# Fitting an antibody to a phosphopantetheine-containing protein

A lysine, one residue from the end of the target chain, sits among acidic and aromatic antibody side chains. It belongs to a phosphopantetheine-containing protein from Hyphomicrobiales, in a site that also includes an acidic loop and hydrophobic residues on neighboring helices.

Target sequence: MSDDIETSTIALIASAGEIKADQITRDTELAELEIDSLVLTEVVMDIEDEHDIEVDLNTAEAWESLKTVGDIVDLVKKLVAAKT

Starting antibody Fv: VH: EVQLVESGGGLVQPGRSLRLSCTASGFTSEKHAMSWVRQAPGKGLEWVAEIARGGGEEHTEYAESVKGRFTISRDDSKSIVYLQMNSLRTEDTALYYCTRERPFLPLATGEIYFRMDVWGKGTTVTVSS VL: DIQMTQSPSSVSASVGDRVTITCRASQSISNSLNWYQQKPGKAPKLLIYAANRLQSGVPSRFSGSGSGTDFTLTISSLQPEDFASYFCQQAYSNRYTFGGGTKVEME

Here is the predicted structure of the unmutated complex.
């Protein structure tokens, strides 16, 4: 599993939230970053563009499954690893 | 414009070999799994082979009917996917399509779904004595 | 390999008719079911993916339903350009398989 994906995903979250990347780890809770649903949608759109994939973000159940930065990193890793 | 163009089809005798090419343009082909699908005259669709997206070691899958005879490969620097067809049989006669696969992830379930969202026009292979 | 049984093999219909095509998998495939349209002399075109998701650019008269083993493609009001063959395809296993196809033709 590539640390490049973790690093790039953290960088996207940091950029979107206007937060320094060195203040973010996998264990950082999304609620602690005060990143709203609009910002998080923009992060997912950037991920879609970077990897040429489609992600559906339309339900409260989806957001309940994403609690930490690590949850997002693991999701991106799963998508990138599909059929590699 | 996203496009796949197949070439290399032709008339060959049973037992001979043929190599098909699929040239991709308008997208970053190395980010996609790619497949070959064939259609015998007047018949339905049959998936033939798949090659995983690039990123190190390539993984392939084959239909049982072609396993051991056909080899799918890719050259991402040229955006080309190949199908090497050895030991051809009359039942390999078909129009061969190249396809692009694209993943879809609904976050609610976390299950990844795949589809063939782009198809080439196909190249005809006829195996006849 | 997962066997896909598609029915009917052909349908005679008129413009404006509701057309229903079914597809049955030999084992559960969750929602990993795609539908393709193929007009004579043309490559297949993706219509529906993940059982019920409409591909971009496909008219809303097409819809998909089902999960597990039984799936349906519905054309709510047949148009002249919809006379074609339709194929289901499972993408659940490592080896994709297609249904045998359904030809929709003018009555």
């Amino acid at each position: 599993m590539s640390d490049d994906i973790e690093t790039s995903t953290i960088a996207l979250i940091a950029s979107a939230g206007e937060i320094k990347a060195d203040q973010i780890t996998r264990d950082t809770e999304l609620a602690e970053l005060e990143i709203d649903s609009l910002v998080l949608t923009e992060v997912v759109m950037d991920i879609e563009d970077e990897h040429d994939i489609e992600v559906d973000l339309n339900t409260a159940e989806a957001w309940e499954s994403l609690k930490t930065v690590g949850d997002i990193v693991d999701l991106v890793k799963k998508l990138v690893a599909a059929k590699t | 414009e996203v496009q796949l163009v197949e070439s290399g089809g032709g008339l060959v005798q049973p037992g001979r070999s043929l190599r098909l090419s699929c040239t991709a343009s308008g997208f970053t082909s190395e980010k996609h799994a790619m497949s070959w699908v064939r259609q015998a005259p007047g018949k339905g669709l049959e998936w033939v082979a798949e090659i995983a997206r690039g990123g190190g070691e390539e993984h392939t899958e084959y239909a049982e009917s072609v396993k051991g005879r056909f080899t799918i490969s890719r050259d991402d620097s040229k955006s080309i996917v190949y199908l090497q067809m050895n030991s051809l049989r009359t039942e390999d006669t078909a129009l061969y399509y190249c396809t692009r696969e694209r993943p879809f992830l609904p976050l609610a379930t976390g299950e990844i779904y795949f589809r063939m969202d782009v198809w080439g026009k196909g190249t005809t292979v006829t195996v006849s004595s | 390999d997962i066997q896909m049984t598609q029915s009917p093999s052909s349908v005679s219909a008129s413009v404006g008719d509701r057309v229903t095509i079914t597809c049955r998998a030999s084992q559960s495939i969750s929602n990993s079911l795609n539908w393709y349209q193929q007009k004579p002399g043309k490559a297949p075109k993706l219509l529906i993916y993940a059982a019920n998701r409409l591909q971009s650019g496909v008219p809303s008269r097409f819809s998909g339903s089902g999960s597990g083993t039984d799936f349906t493609l519905t054309i709510s009001s047949l148009q002249p350009e919809d006379f074609a063959s339709y194929f289901c395809q499972q993408a659940y296993s490592n080896r994709y398989t297609f249904g045998g196809g359904t030809k929709v033709e003018m009555e």

All structures and binding outcomes here are computational predictions, not measurements. Antibody residues carry a VH or VL prefix and are numbered sequentially along each chain. Each variant is built on the reference, the best design so far, and compared with it.

## 1. What does VH E50S do?

Predicted binding is essentially unchanged, so the starting design stays. In CDR-H2, VH Glu50 lies against target Lys83 and forms a salt bridge with it. Serine has no charge, which hints that the bridge is dispensable, though the variant's pose is uncertain.

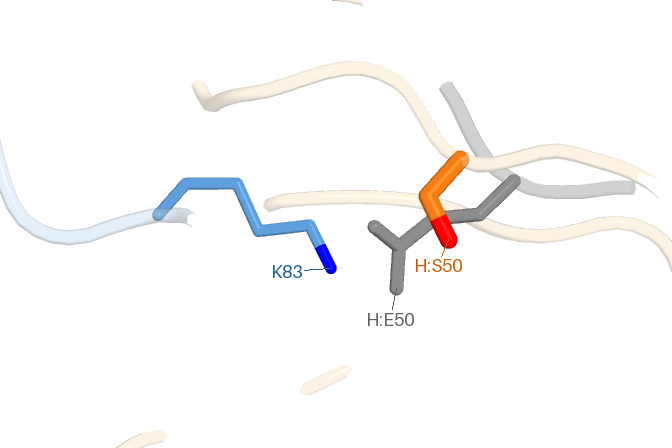
VH E50S beside target Lys83, with the old side chain gray, the new one orange and the target blue. These views use one predicted model apiece and draw its polar contacts as dashes; the text goes by what most predictions agree on, which may be fewer bonds.

## 2. How do VH L107K and I112M fare?

Computed binding goes down. In CDR-H3, VH Leu107 nestles among target Val55, Leu57, Ala62 and Leu75, while VH Ile112 meets target Lys78, Leu79 and Ala82. A charged lysine probably suits the leucine's greasy patch poorly, but the variant cannot be placed reliably, and methionine may contribute.

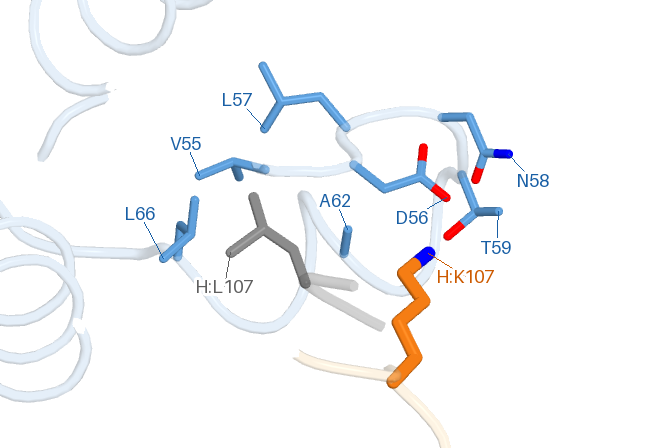
VH L107K overlaid on the earlier pose, near target Val55, Leu57 and Ala62.

## 3. What happens with VH F104R?

Predicted binding is reduced. VH Phe104, in CDR-H3, rests against Glu54 and Asp56 of the target's acidic loop. Arginine would complement their charge, so the ring's packing may matter more, although no dependable structure confirms this.

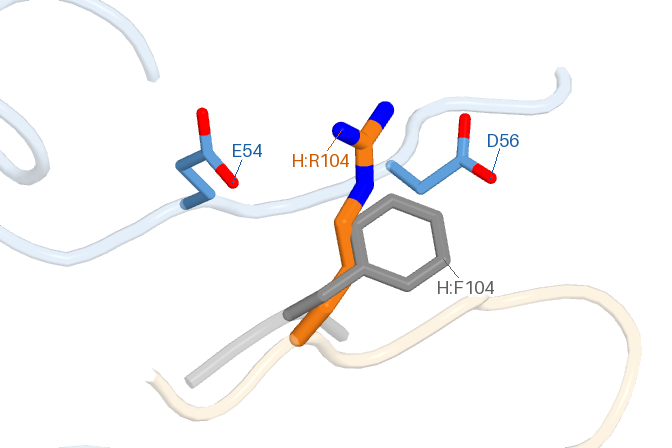
VH F104R beside target Glu54 and Asp56.

## 4. What about VH G110P with R115F?

This CDR-H3 pair lowers computed binding and leaves the pose unresolved. In the reference, the VH Gly110 backbone hydrogen-bonds to target Lys78, and VH Arg115 forms a salt bridge with target Glu54. Proline restricts the backbone and phenylalanine removes the charge; either could be responsible.

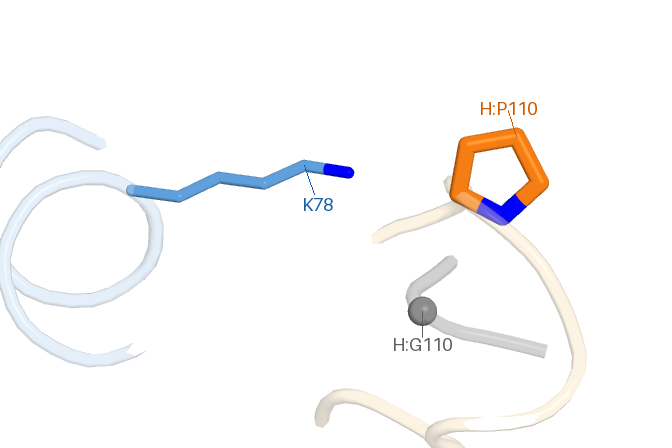
VH G110P beside target Lys78.

## 5. What comes of VH K31I and E101D?

Predicted binding falls. VH Lys31, in CDR-H1, touches target His51 and hydrogen-bonds to the backbone of target Glu50, while VH Glu101, in CDR-H3, pairs with target Lys83. Isoleucine's side chain cannot hydrogen-bond and aspartate has less reach, but without a trustworthy pose these explanations are tentative.

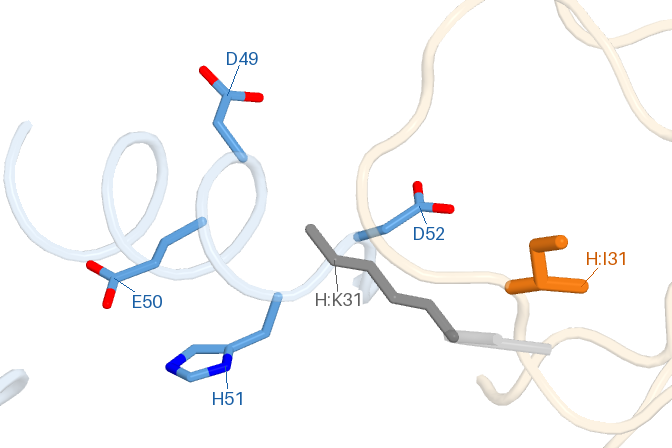
VH K31I near target Glu50, His51 and Asp52.

## 6. How do VH K31L and R102K fare?

Computed binding goes up, making this the new reference. VH Leu31 keeps the contact with target His51 but gives up the hydrogen bond. In CDR-H3, VH Lys102 preserves arginine's salt bridge to target Asp52 and adds packing against target Ile53.

Elsewhere, VH Arg53 reaches target Val80, while VH Ala33 and Ala52 lose their packing on the target's tail. The new hydrophobic contacts may outweigh the losses, but neither mutation can be credited alone.

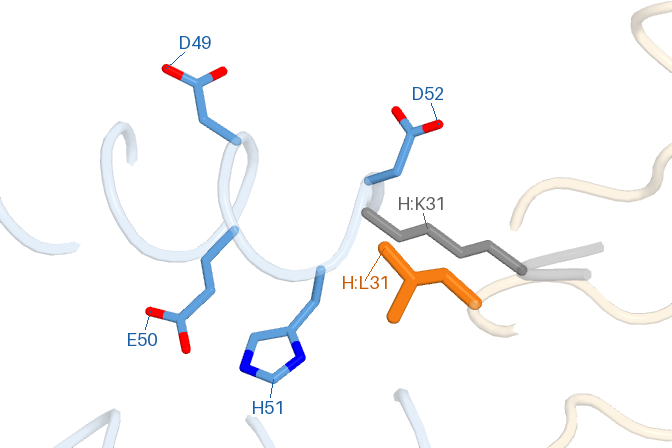
VH K31L near target Glu50, His51 and Asp52.

## 7. What does VH P106V do?

Predicted binding is improved, and valine joins the reference. Like proline, it only grazes target Asp56. Its CDR-H3 neighbors make the gains: VH Leu105 now meets target Val55, and VH Ala108 meets target Glu61 and Ala62. Releasing proline's constraint may let the loop settle closer.

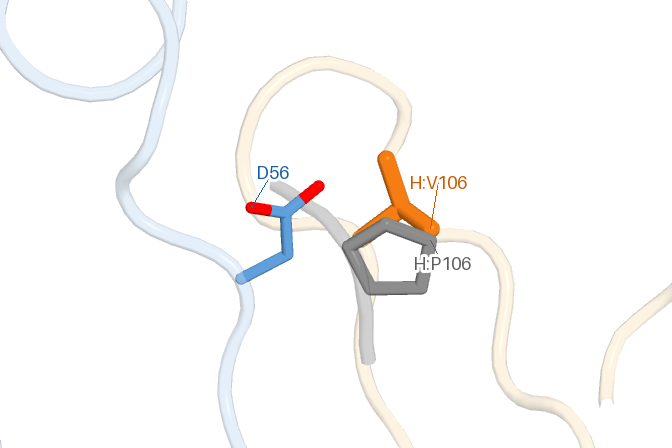
VH P106V beside target Asp56.

## 8. What about VH L31G with VL Y96F?

Together they reduce predicted binding. Glycine loses the packing against target His51. In CDR-L3, phenylalanine lacks the hydroxyl that hydrogen-bonds to target Lys83 and merely brushes that residue. Either loss could matter.

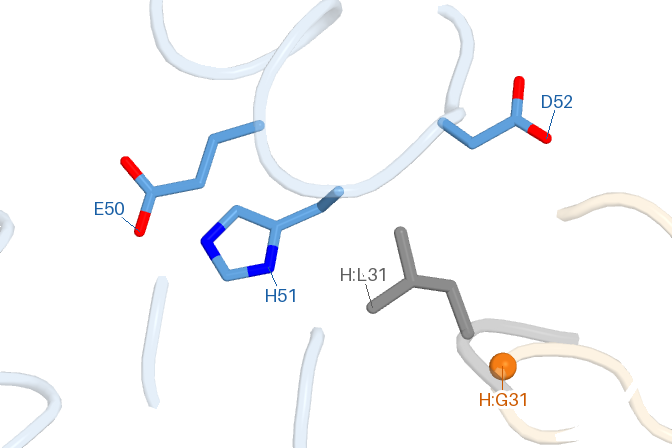
VH L31G near target Glu50, His51 and Asp52.

## 9. What happens with VH L107G?

Computed binding drops sharply. In the current reference, VH Leu107 contacts target Leu57, Ala62, Leu66 and Leu75. No reliable pose emerges with glycine, which probably leaves this hydrophobic patch uncovered and loosens the loop.

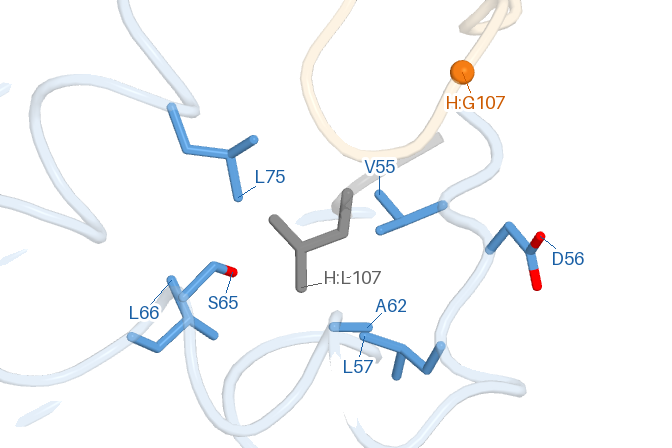
VH L107G overlaid on the earlier pose, near target Leu57, Ala62, Leu66 and Leu75.

## 10. What comes of VL Y96P?

Predicted binding holds about level, and the reference keeps tyrosine. Proline loses the hydrogen bond to target Lys83 and makes no lasting contact. That bond therefore looks optional, which points tentatively to VH L31G as the trouble in variant 8.

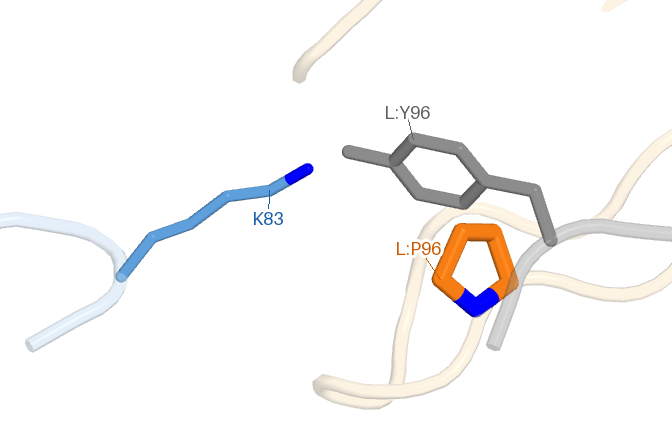
VL Y96P beside target Lys83.

## 11. How does VL R53K fare?

There is little change in computed binding, so arginine stays. At this CDR-L2 position, both residues form a salt bridge with target Asp56, suggesting that either positive side chain serves.

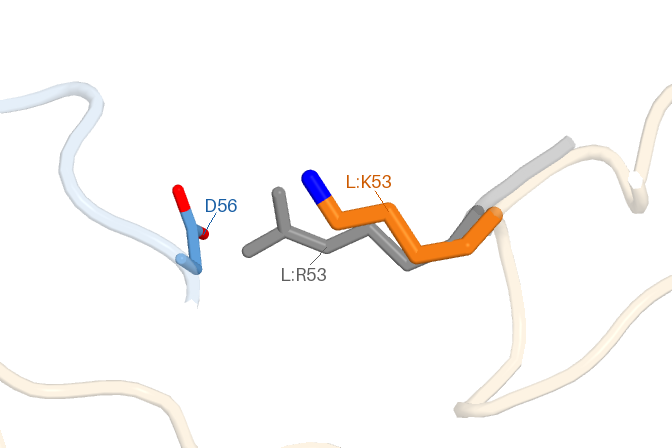
VL R53K beside target Asp56.

## 12. What does VH L107P do?

It raises computed binding and is carried forward. Proline keeps leucine's contacts with target Ala62 and Leu75, and trades Leu57 and Leu66 for Val55 and Asp56. Unlike lysine or glycine, it offers a compact nonpolar surface, and its ring may also steady the loop.

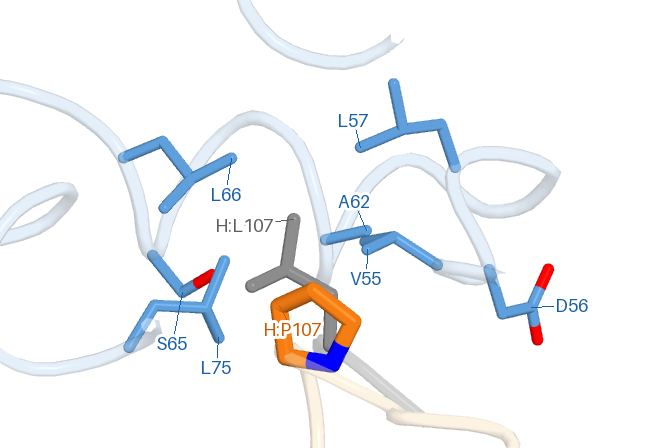
VH L107P among target Val55, Asp56, Ala62 and Leu75.

## 13. What happens with VH I112L?

Predicted binding is about the same, and isoleucine remains. Leucine retains the packing against target Lys78 and adds Leu79, while VL Arg53 gains a salt bridge to target Glu54. The contacts do not explain why these additions bring no benefit.

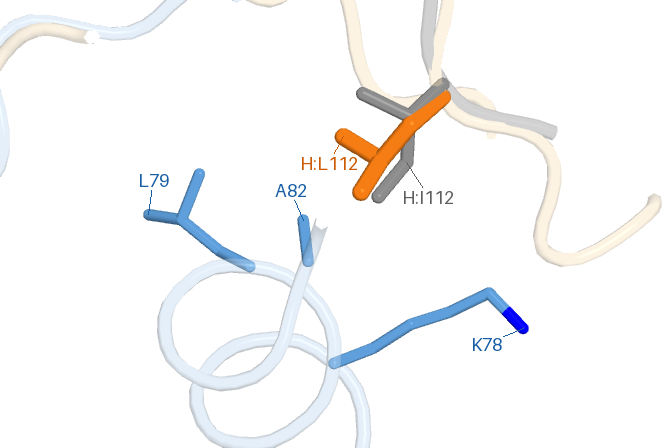
VH I112L near target Lys78, Leu79 and Ala82.

## 14. What about VH A52G with P103I?

Predicted binding improves, and both enter the reference. In CDR-H2, glycine skims target Lys83 just as alanine does. In CDR-H3, isoleucine keeps proline's packing against target Ile53 and Leu79 and its backbone hydrogen bond with target Glu54.

Meanwhile, VH Arg53 regains hydrogen bonds to the backbone of target Leu79, Ala82 and Lys83, and VH Glu101 loses its salt bridge to target Lys83. A subtle reseating may explain the gain, though the mutations' roles cannot be separated.

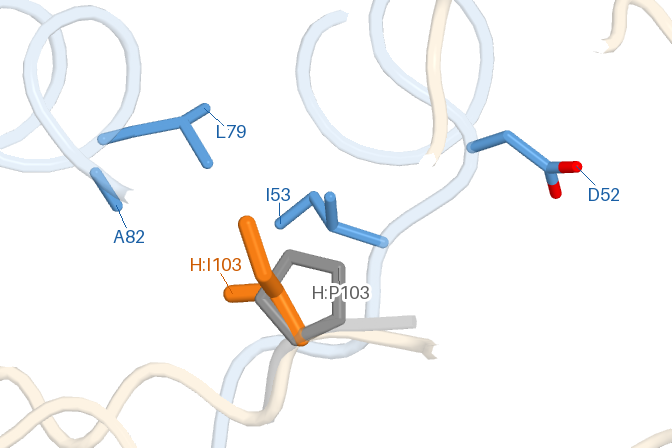
VH P103I near target Ile53 and Leu79.

## 15. How do VH R100D and G110S fare?

Computed binding goes down steeply. VH Arg100, in CDR-H3, forms a salt bridge with target Asp52, whereas aspartate finds no stable contact. VH Ser110 keeps the backbone hydrogen bond to target Lys78.

VH Lys102 gains packing on target Asp52, but contacts with target His51, Ala82 and Thr84 are lost. Reversing a charge beside the acidic loop is the likelier cause, although serine is not cleared.

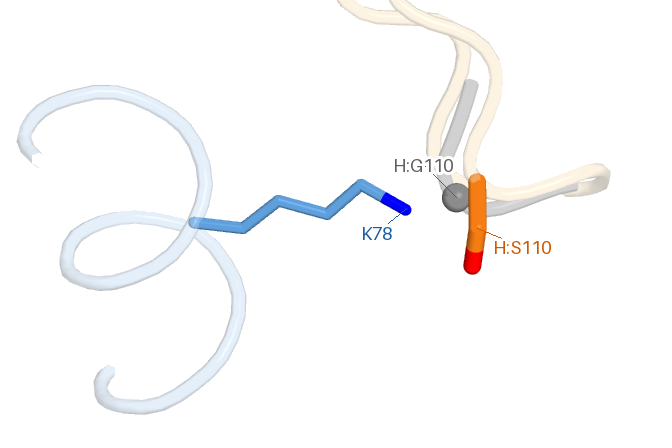
VH G110S beside target Lys78.

## 16. What comes of VH F27Y and G52D?

Predicted binding is greatly reduced, with no convincing pose. VH Phe27, in CDR-H1, only brushes target Asp52, as VH Gly52 does target Lys83, so the old contacts explain little. Aspartate may crowd a spot that accepts alanine and glycine, but tyrosine could also contribute.

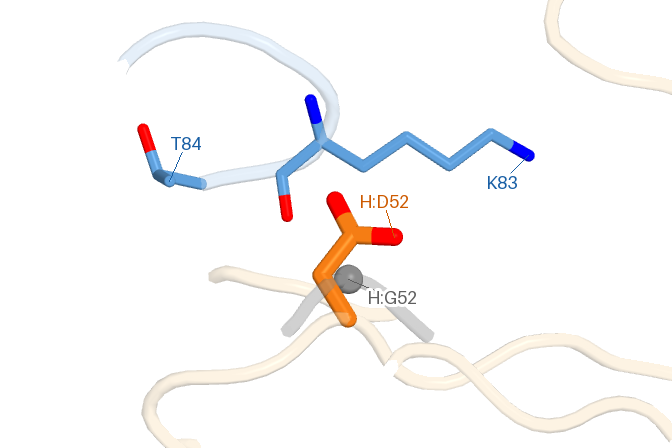
VH G52D near target Lys83 and Thr84.

## What this target wants

Variant 14 is the best design overall, with predicted binding far above the start. It carries VH K31L, A52G, R102K, P103I, P106V and L107P.

Final sequence: VH: EVQLVESGGGLVQPGRSLRLSCTASGFTSELHAMSWVRQAPGKGLEWVAEIGRGGGEEHTEYAESVKGRFTISRDDSKSIVYLQMNSLRTEDTALYYCTREKIFLVPATGEIYFRMDVWGKGTTVTVSS VL: DIQMTQSPSSVSASVGDRVTITCRASQSISNSLNWYQQKPGKAPKLLIYAANRLQSGVPSRFSGSGSGTDFTLTISSLQPEDFASYFCQQAYSNRYTFGGGTKVEME

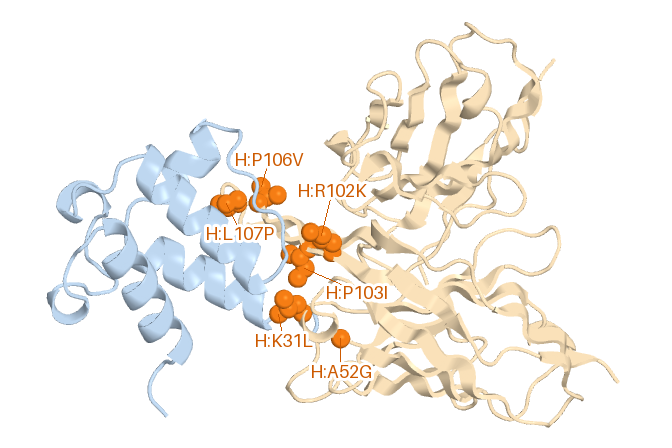
The final complex, with the target pale blue, the binder pale orange and side chains that differ from the start as orange spheres.

The predictions favor an interface built around CDR-H3. VH Ile103 and Leu105 pair backbone to backbone with the target's acidic loop and, with VH Pro107, cover target Ile53, Val55, Leu66, Leu75 and Leu79. Nonpolar side chains suit this stretch, including an aromatic ring at VH 104, valine at VH 106 and proline at VH 107.

Around that core, the favored design sets positive charges against the target's acids: VH Arg100 and Lys102 at Asp52, VH Arg115 at Glu54, and VL Arg53, where lysine also serves, at Asp56. It keeps leucine at VH 31 and a small residue at VH 52. Target Lys83, although well surrounded, appears able to spare individual polar partners.

The predictions argue against arginine at VH 104 and glycine at VH 107. Less certainly, because these come from paired mutations, they also discourage lysine at VH 107 and acidic residues at VH 52 or 100.